# Nanobody variants against a head decoration protein

The target is the head decoration protein from Eubacteriales, possibly a single domain of it.

Target sequence: MKVEKGKLIKESLNILASEKFTAFTYTVPASKGEMVEGRKIVKAGTILPENDATAKGVLLDDVDVTNGDNLGALIEQGFILKDRLPIAPATEAITALKQITFK

Starting nanobody, numbered sequentially along the chain: QVQLQESGGGLVQAGGSLRLSCAASGTSPPDGPHGWYRQAPGKEREFVAAINSRESGTYADSVKGRFTISRDNAKNTVYLQMNSLKPEDTAVYYCAVWHLRHGRMKYWEYWGQGTQVTVSS

Folding the sequences together gives this model.
């Protein structure tokens, strides 16, 4: 992330192939978190609620769930770089996520 | 820009109720998610409840069944009805709002000043 003269630019597109996407707020369960340097984190790119036919979207940014469930943004439409995801999307998840193109 | 003003906090006995309000103002009213977080002394801020256009509300496990979040679009205000309050609910409650935009993703995270809720046993 690089800040240019009074403008904060947060790059949250590391899994996105395009800046064209939509997302919705999702309560990320703490049970999906992994310990990372003393914090419990659900990594960006995690398919939620499960990597299967029930998938509703792909997590946009890391979510800290150390203190329990927490809010995140779940991508529902857009273009995602599948090789950058922490776990490859299952065929059933790809089918369920009709508005996402995995490249 | 968005400005958030919380109100409705105070002192209440265990088992009682409070209704928090979060009025949003500014040049562009938020149409994204509204949420409530709380912070007790010596603890990190934690999620309480949120509401967006797709769901009636989502809640942390510790408040589910006791708290209800709602929105009045005409007043651009979000409410948190807190019933069956416990001493563990004592905290400063913060209203927050997110903006998600197409194209280059930018988060517009705005927080209120907080309102104290104290639940006595």
């Amino acid at each position: 992330m690089k800040v240019e003269k009074g403008k904060l630019i947060k790059e949250s597109l590391n899994i996105l192939a395009s800046e064209k996407f939509t997302a919705f707020t999702y309560t990320v369960p703490a049970s999906k978190g992994e310990m990372v340097e003393g914090r419990k984190i659900v990594k960006a790119g995690t398919i939620l609620p499960e990597n299967d036919a029930t998938a509703k979207g792909v997590l946009l940014d890391d979510v800290d769930v150390t203190n329990g469930d927490n809010l995140g943004a779940l991508i529902e439409q857009g273009f995602i770089l599948k090789d950058r995801l922490p776990i490859a999307p299952a065929t059933e998840a790809i089918t369920a996520l009709k508005q996402i193109t995995f490249k | 820009q968005v400005q958030l003003q919380e109100s409705g906090g105070g002192l209440v006995q265990a088992g009682g109720s409070l209704r928090l309000s979060c009025a949003a103002s500014g040049t562009s009213p938020p149409d994204g998610p509204h949420g409530w977080y709380r912070q007790a002394p010596g603890k990190e801020r934690e999620f309480v409840a949120a509401i967006n256009s797709r769901e009636s509300g989502t809640y942390a496990d510790s408040v589910k069944g006791r708290f209800t979040i709602s929105r009045d679009n005409a007043k651009n205000t979000v409410y948190l009805q807190m019933n069956s309050l416990k001493p563990e609910d004592t905290a400063v409650y913060y209203c927050a709002v997110w903006h998600l935009r197409h194209g280059r993703m930018k988060y517009w995270e705005y927080w209120g000043q907080g309102t104290q809720v104290t639940v006595s046993s």

All structures and binding outcomes here are computer predictions rather than measurements.

## The binder's CDR2 and CDR3

The p.Arg54Tyr + p.Tyr107Phe variant is predicted to bind more weakly than its parent, the starting design. It trades a CDR2 charge for an aromatic ring and removes a CDR3 hydroxyl. Neither design docks reliably, so contacts cannot explain the drop.

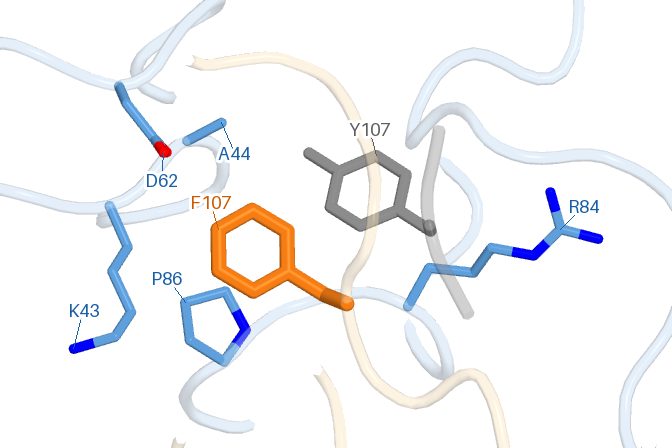
Close-up of p.Tyr107Phe near target Lys43, Asp62 and Arg84, with the old binder laid onto the new pose, the old side chain gray, the new orange and the target blue. Dashes in these pictures mark polar contacts in a single prediction; the discussion ignores those that don't recur across predictions.

Once p.Gly103Ser + p.Arg104His is made, the modelled interaction stays about the same. These CDR3 swaps replace a flexible glycine and a long cation, but the binding position remains uncertain and the parent stays.

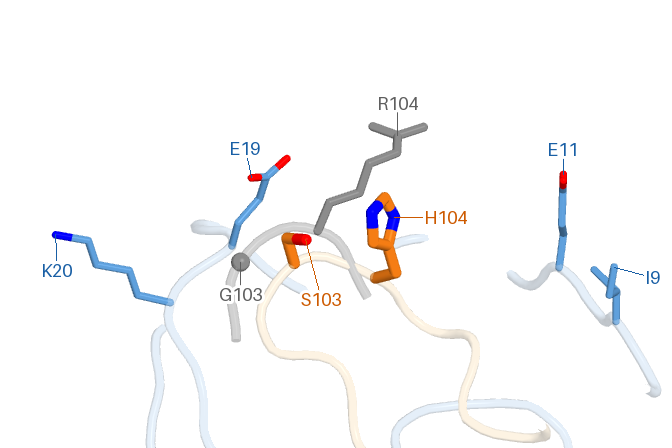
p.Gly103Ser + p.Arg104His with target Glu11, Glu19 and Lys20.

Given p.Asn52Ile + p.Lys106Ile, the model expects diminished binding. A polar residue in each of CDR2 and CDR3 turns hydrophobic, with no dependable pose to show why that hurts.

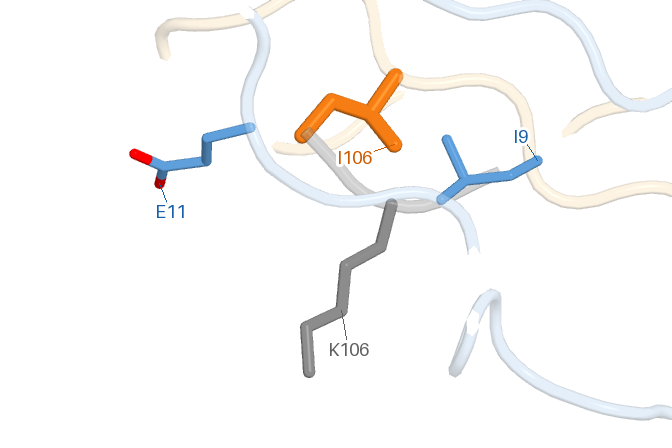
p.Lys106Ile with target Ile9 and Glu11, the old binder laid onto the new pose.

The predicted outcome of p.Ala50Ile + p.Lys106Glu is a loss. CDR2 gains bulk and a CDR3 charge reverses, but docking is again too uncertain to interpret.

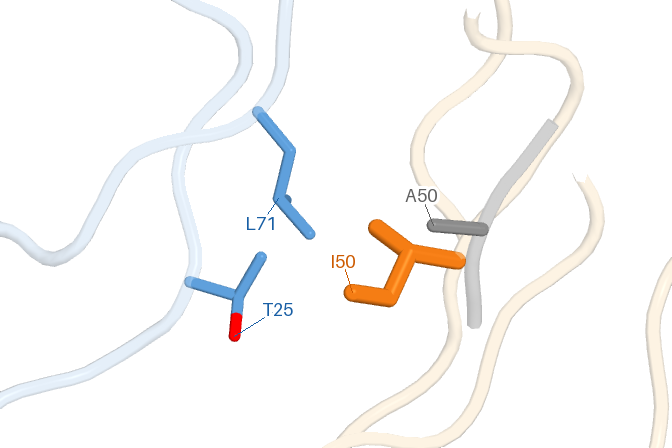
p.Ala50Ile with target Thr25 and Leu71.

For p.Trp98Phe + p.Met105Arg, the computed verdict is stabilizing for binding. A credible pose appears, with both CDR3 residues engaged. Phe98 rests against target Leu71. Arg105 forms a salt bridge with target Asp61, hydrogen-bonds to Ser12, Asn14 and the backbone of Ser12 and Leu13, and lies against Asn14 and Leu16. Arginine offers a charge and several hydrogen-bond donors that methionine lacks, which plausibly suits this polar site, though the two swaps share the credit. This variant becomes the parent.

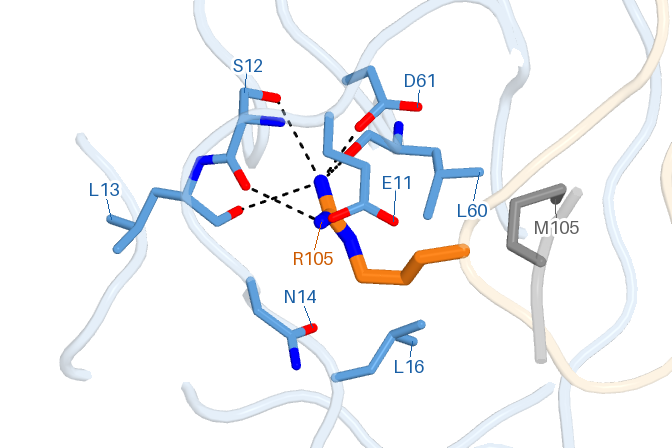
p.Met105Arg with target Ser12, Leu13, Asn14, Leu16 and Asp61.

Set against this parent, p.Gly103Ser + p.Arg104Leu is a predicted equivalent binder. Binder position 103 only grazes the target either way. Leu104 gives up arginine's salt bridge to target Glu19 and finds no lasting partner, suggesting that the bridge contributes little. The parent stays.

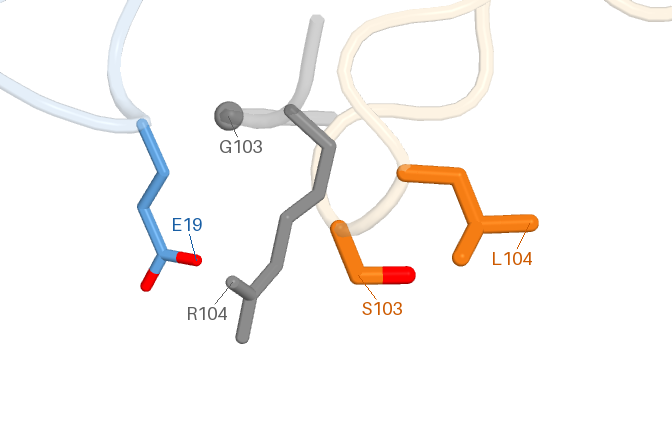
p.Gly103Ser + p.Arg104Leu with target Glu19, the old binder laid onto the new pose.

## Around target Thr25 and Leu71

With p.Asn52Arg + p.Phe98Leu in place, the modelled interaction is undermined. In the parent, CDR2's Asn52 hydrogen-bonds to the backbone of target Thr25, while Phe98 meets Leu71. The variant has no reliable pose; the longer arginine, the missing ring or both could be responsible.

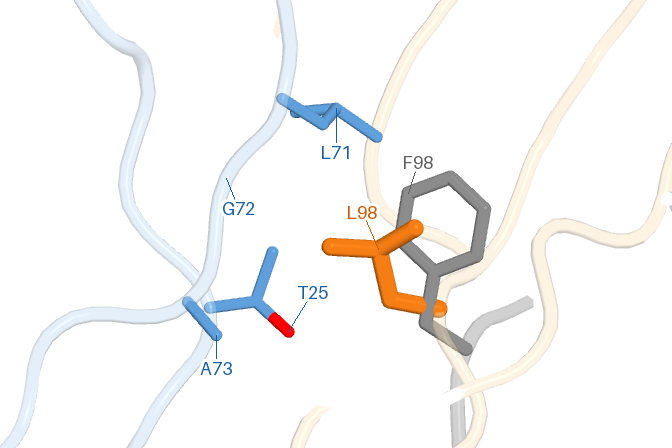
p.Phe98Leu with target Thr25, Leu71, Gly72 and Ala73.

Given p.Pro33Lys + p.Tyr59Thr, weaker binding is expected. Pro33 in CDR1 sits against target Thr25, and Tyr59 in CDR2 just brushes Asp69. Docking becomes uncertain after the swaps, perhaps because a long, charged lysine fits poorly in proline's place.

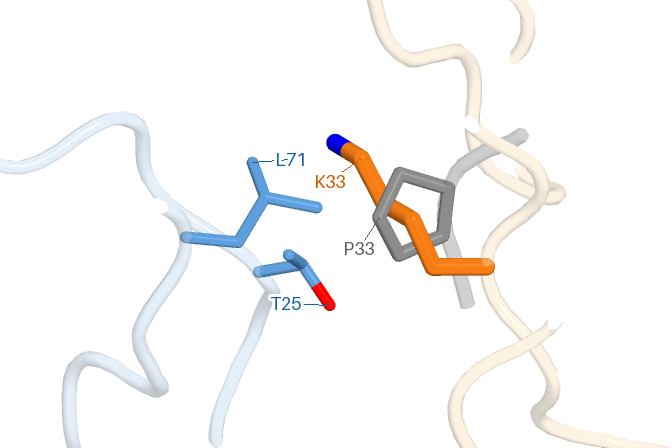
p.Pro33Lys with target Thr25 and Leu71.

The computed outcome of p.Asn52Ser + p.Arg54Phe is a large loss. Besides Asn52's hydrogen bond, the parent's CDR2 uses Arg54 to lie along target Phe24 and form a salt bridge with Glu76. Serine has less reach and phenylalanine has no charge, which may explain why the variant finds no convincing pose.

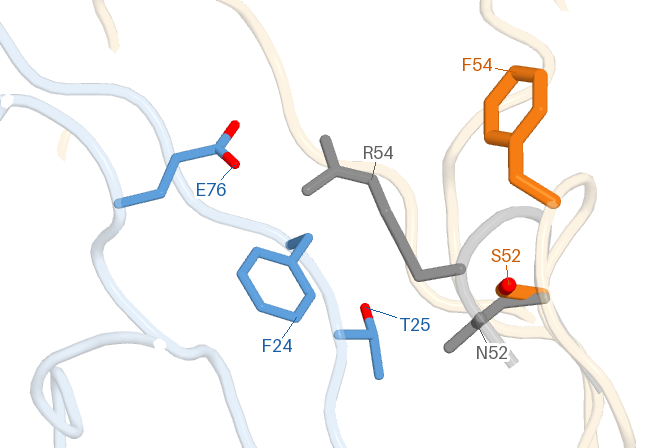
p.Asn52Ser + p.Arg54Phe with target Phe24, Thr25 and Glu76, the variant laid onto the earlier design's pose.

## CDR3 and the neighbouring loops

The p.Leu100Ile + p.His102Gln pair is predicted to stabilize binding. In CDR3, Ile100 keeps leucine's contacts with target Phe24 and Ala73 while exchanging Ala23 for Thr25. Gln102 reaches target Thr22, where histidine had no consistent partner. A closer fit along this stretch may outweigh the contacts lost between binder Tyr37 and target Leu71 and between binder Trp111 and target Val3. Both swaps pass into the new parent.

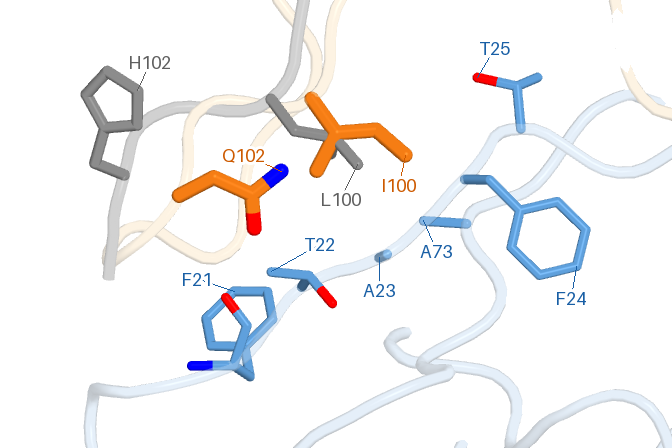
p.Leu100Ile + p.His102Gln with target Thr22, Ala23, Phe24, Thr25 and Ala73.

The p.Ser53Glu + p.Arg104Leu variant should bind about as well as the parent, according to the model. Glu53 in CDR2 only skims target Phe24 and Thr25, and position 104 stays peripheral. Binder Tyr37 and Phe47 gain contacts with target Leu71 and Asn70, while Arg105 loses some of its hydrogen bonds, so the changes may cancel. The parent stays.

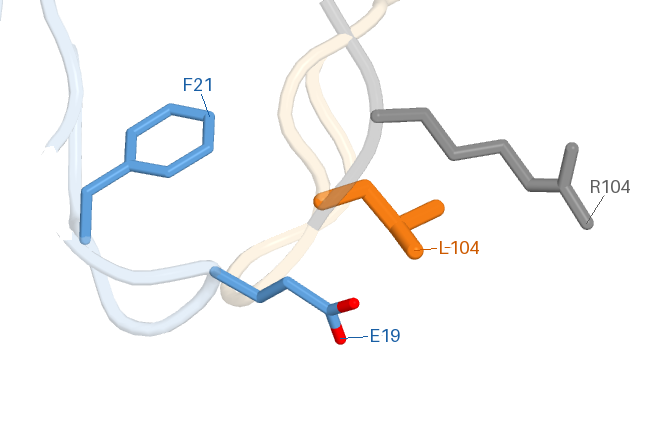
p.Arg104Leu with target Glu19 and Phe21.

Once p.Pro33Ala + p.Tyr107Leu is made, the predicted interaction is greatly strengthened. The pose shifts, and CDR1 position 33 moves from target Thr25 to Leu71. In CDR3, Tyr107's contact and backbone hydrogen bond with target Ala73 give way to Leu107 nestling against Leu71 and Gly72.

Binder Phe47 and Ala50 leave target Leu71, and Asn52 loses its bond to Thr25. In exchange, framework Glu46 meets target Asn67, while Phe47 touches Gly68 and makes a backbone-to-backbone hydrogen bond with Asn67. The smaller nonpolar side chains may let the nanobody reseat around Leu71, though neither swap is tested alone. This variant becomes the parent.

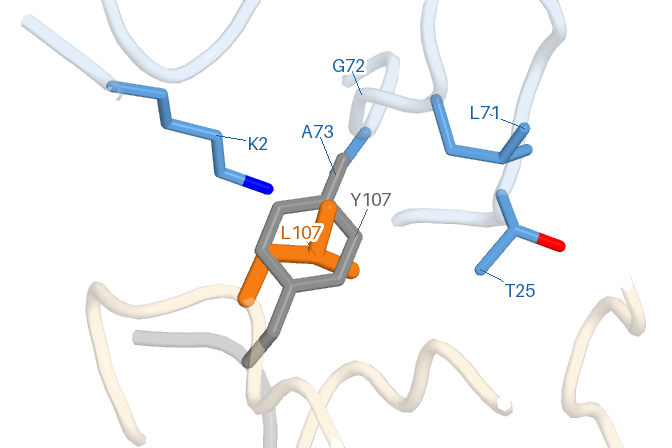
p.Tyr107Leu with target Leu71, Gly72 and Ala73.

Given p.Arg104Leu + p.Lys106Arg, the model expects essentially unaltered binding. Both CDR3 positions remain marginal: 104 grazes target Phe21, and 106 grazes Leu60 and now Asp61. Binder Ile100 adds a contact with target Thr25 to no evident benefit, and the parent stays.

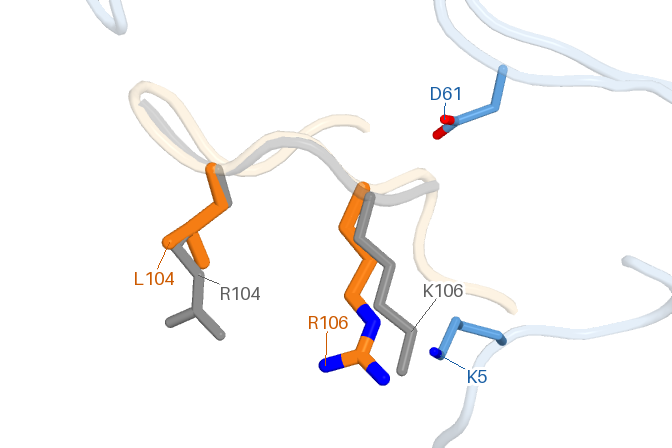
p.Arg104Leu + p.Lys106Arg with target Lys5 and Asp61.

## Along target Phe24 to Thr27

The predicted outcome of p.Ser53Glu + p.Glu55Asp is a loss. CDR2 position 53 has no steady partner before or after. Glu55 leans on target Tyr26, which aspartate, one methylene shorter, apparently cannot reach. Binder Ala33 also leaves target Leu71 and Phe47 loses its backbone bond to Asn67, and new contacts from binder Tyr37, Glu44 and Ala50 do not seem to compensate.

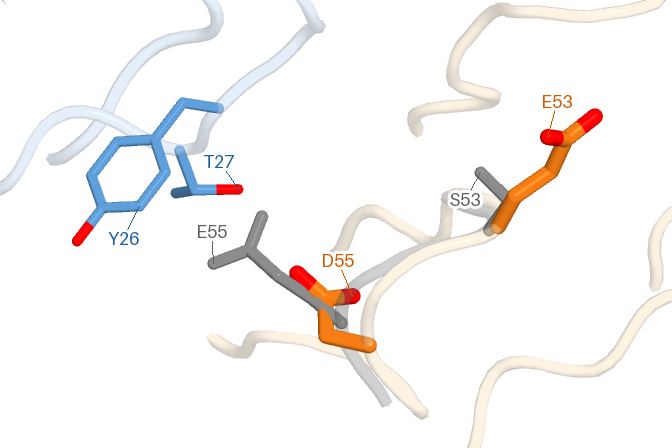
p.Ser53Glu + p.Glu55Asp with target Tyr26 and Thr27.

For p.Asp31Trp + p.Phe98Leu, the modelled verdict is destabilizing. In CDR1, Asp31 lightly touches target Phe24 and Thr25, whereas tryptophan finds no stable contact. Leu98 keeps target Leu71 and adds Thr25 and Gly72, so the contacts do not readily explain the decline. Both variants carrying Leu98 fare worse, hinting that the ring matters, but each has a second swap.

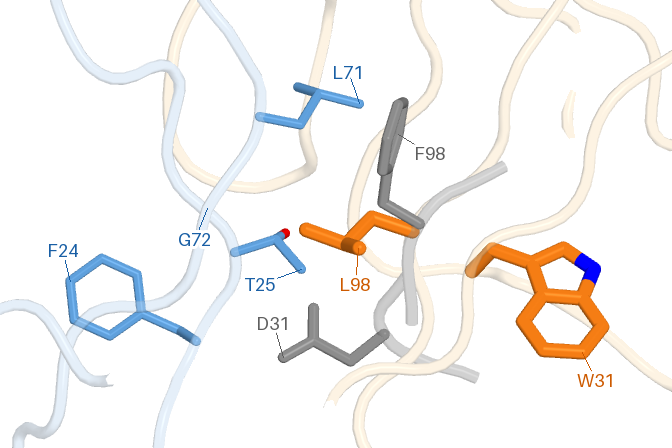
p.Asp31Trp + p.Phe98Leu with target Phe24, Thr25, Leu71 and Gly72.

The p.Arg54Phe + p.Arg105Ile variant is predicted to be a far weaker binder than the parent. The salt bridges to target Glu76 and Asp61 both disappear, along with Arg54's contact with Phe24 and Arg105's hydrogen bonds to Ser12 and Leu13. Neither hydrophobic replacement holds on to the target, and the pose shifts. The acidic partners probably need a positive charge opposite them.

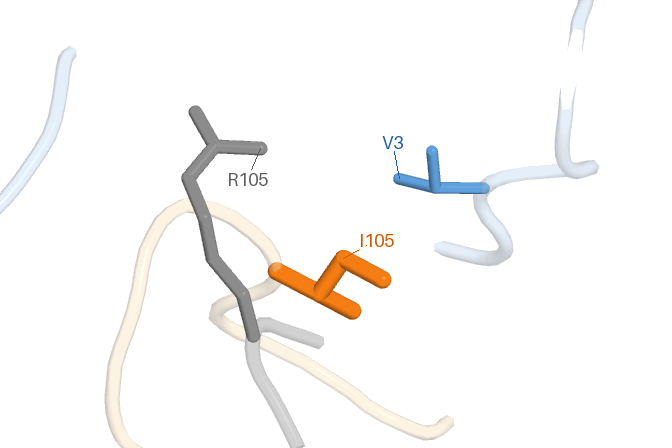
p.Arg105Ile with target Val3, the old binder laid onto the new pose.

With p.Glu55His + p.Thr58Leu, the computed interaction is severely undermined. In CDR2, His55 loses glutamate's contact with target Tyr26. Leu58, lacking threonine's hydroxyl, cannot keep its hydrogen bond to target Thr27 and only grazes that residue. Binder Ala33's contact with Leu71 and the Glu46 and Phe47 links to Asn67 also go, suggesting that this part of CDR2 helps hold the wider pose.

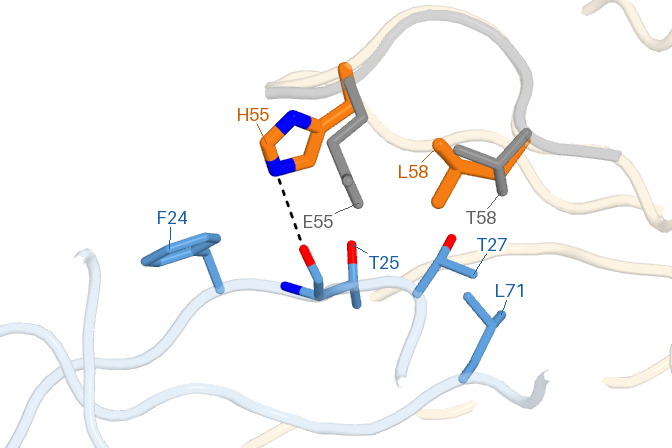
p.Glu55His + p.Thr58Leu with target Phe24, Thr25 and Thr27, the old binder laid onto the new pose.

## What the target wants from a binder

The best design carries p.Pro33Ala + p.Trp98Phe + p.Leu100Ile + p.His102Gln + p.Met105Arg + p.Tyr107Leu. It is predicted to bind far better than the start, with a confidently modelled interface.

Final sequence: QVQLQESGGGLVQAGGSLRLSCAASGTSPPDGAHGWYRQAPGKEREFVAAINSRESGTYADSVKGRFTISRDNAKNTVYLQMNSLKPEDTAVYYCAVFHIRQGRRKLWEYWGQGTQVTVSS

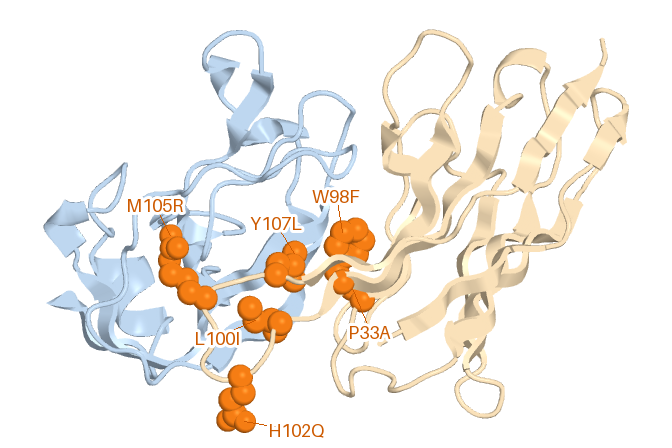
The whole final complex, with the target pale blue, the binder pale orange and side chains that differ from the start as orange spheres.

The predictions favor nonpolar side chains around target Leu71: a small Ala33, an aromatic Phe98 and an aliphatic Leu107, with Ile100 nearby against target Ala23, Phe24 and Ala73. They favor arginine at binder 54, facing target Phe24 and Glu76, and at 105, facing Asp61 and the Ser12 loop. Along the target's strand, they favor glutamate's reach at binder 55 for Tyr26 and threonine's hydroxyl at 58 for Thr27.

The binder's framework also takes part, with Glu44, Glu46 and Phe47 engaging target Asn67, Tyr37 bonding to Asn70, and Glu44 pairing with Arg39. CDR3's Glu109 adds a salt bridge to target Lys2. None of these positions is varied, while binder 103 and 104 appear tolerant of the swaps tried.

Since swaps come in pairs, single-position preferences remain inferences. The predictions argue against hydrophobic replacements for Arg54, Arg105 or Thr58, aspartate or histidine at 55, leucine at 98 and lysine at 33.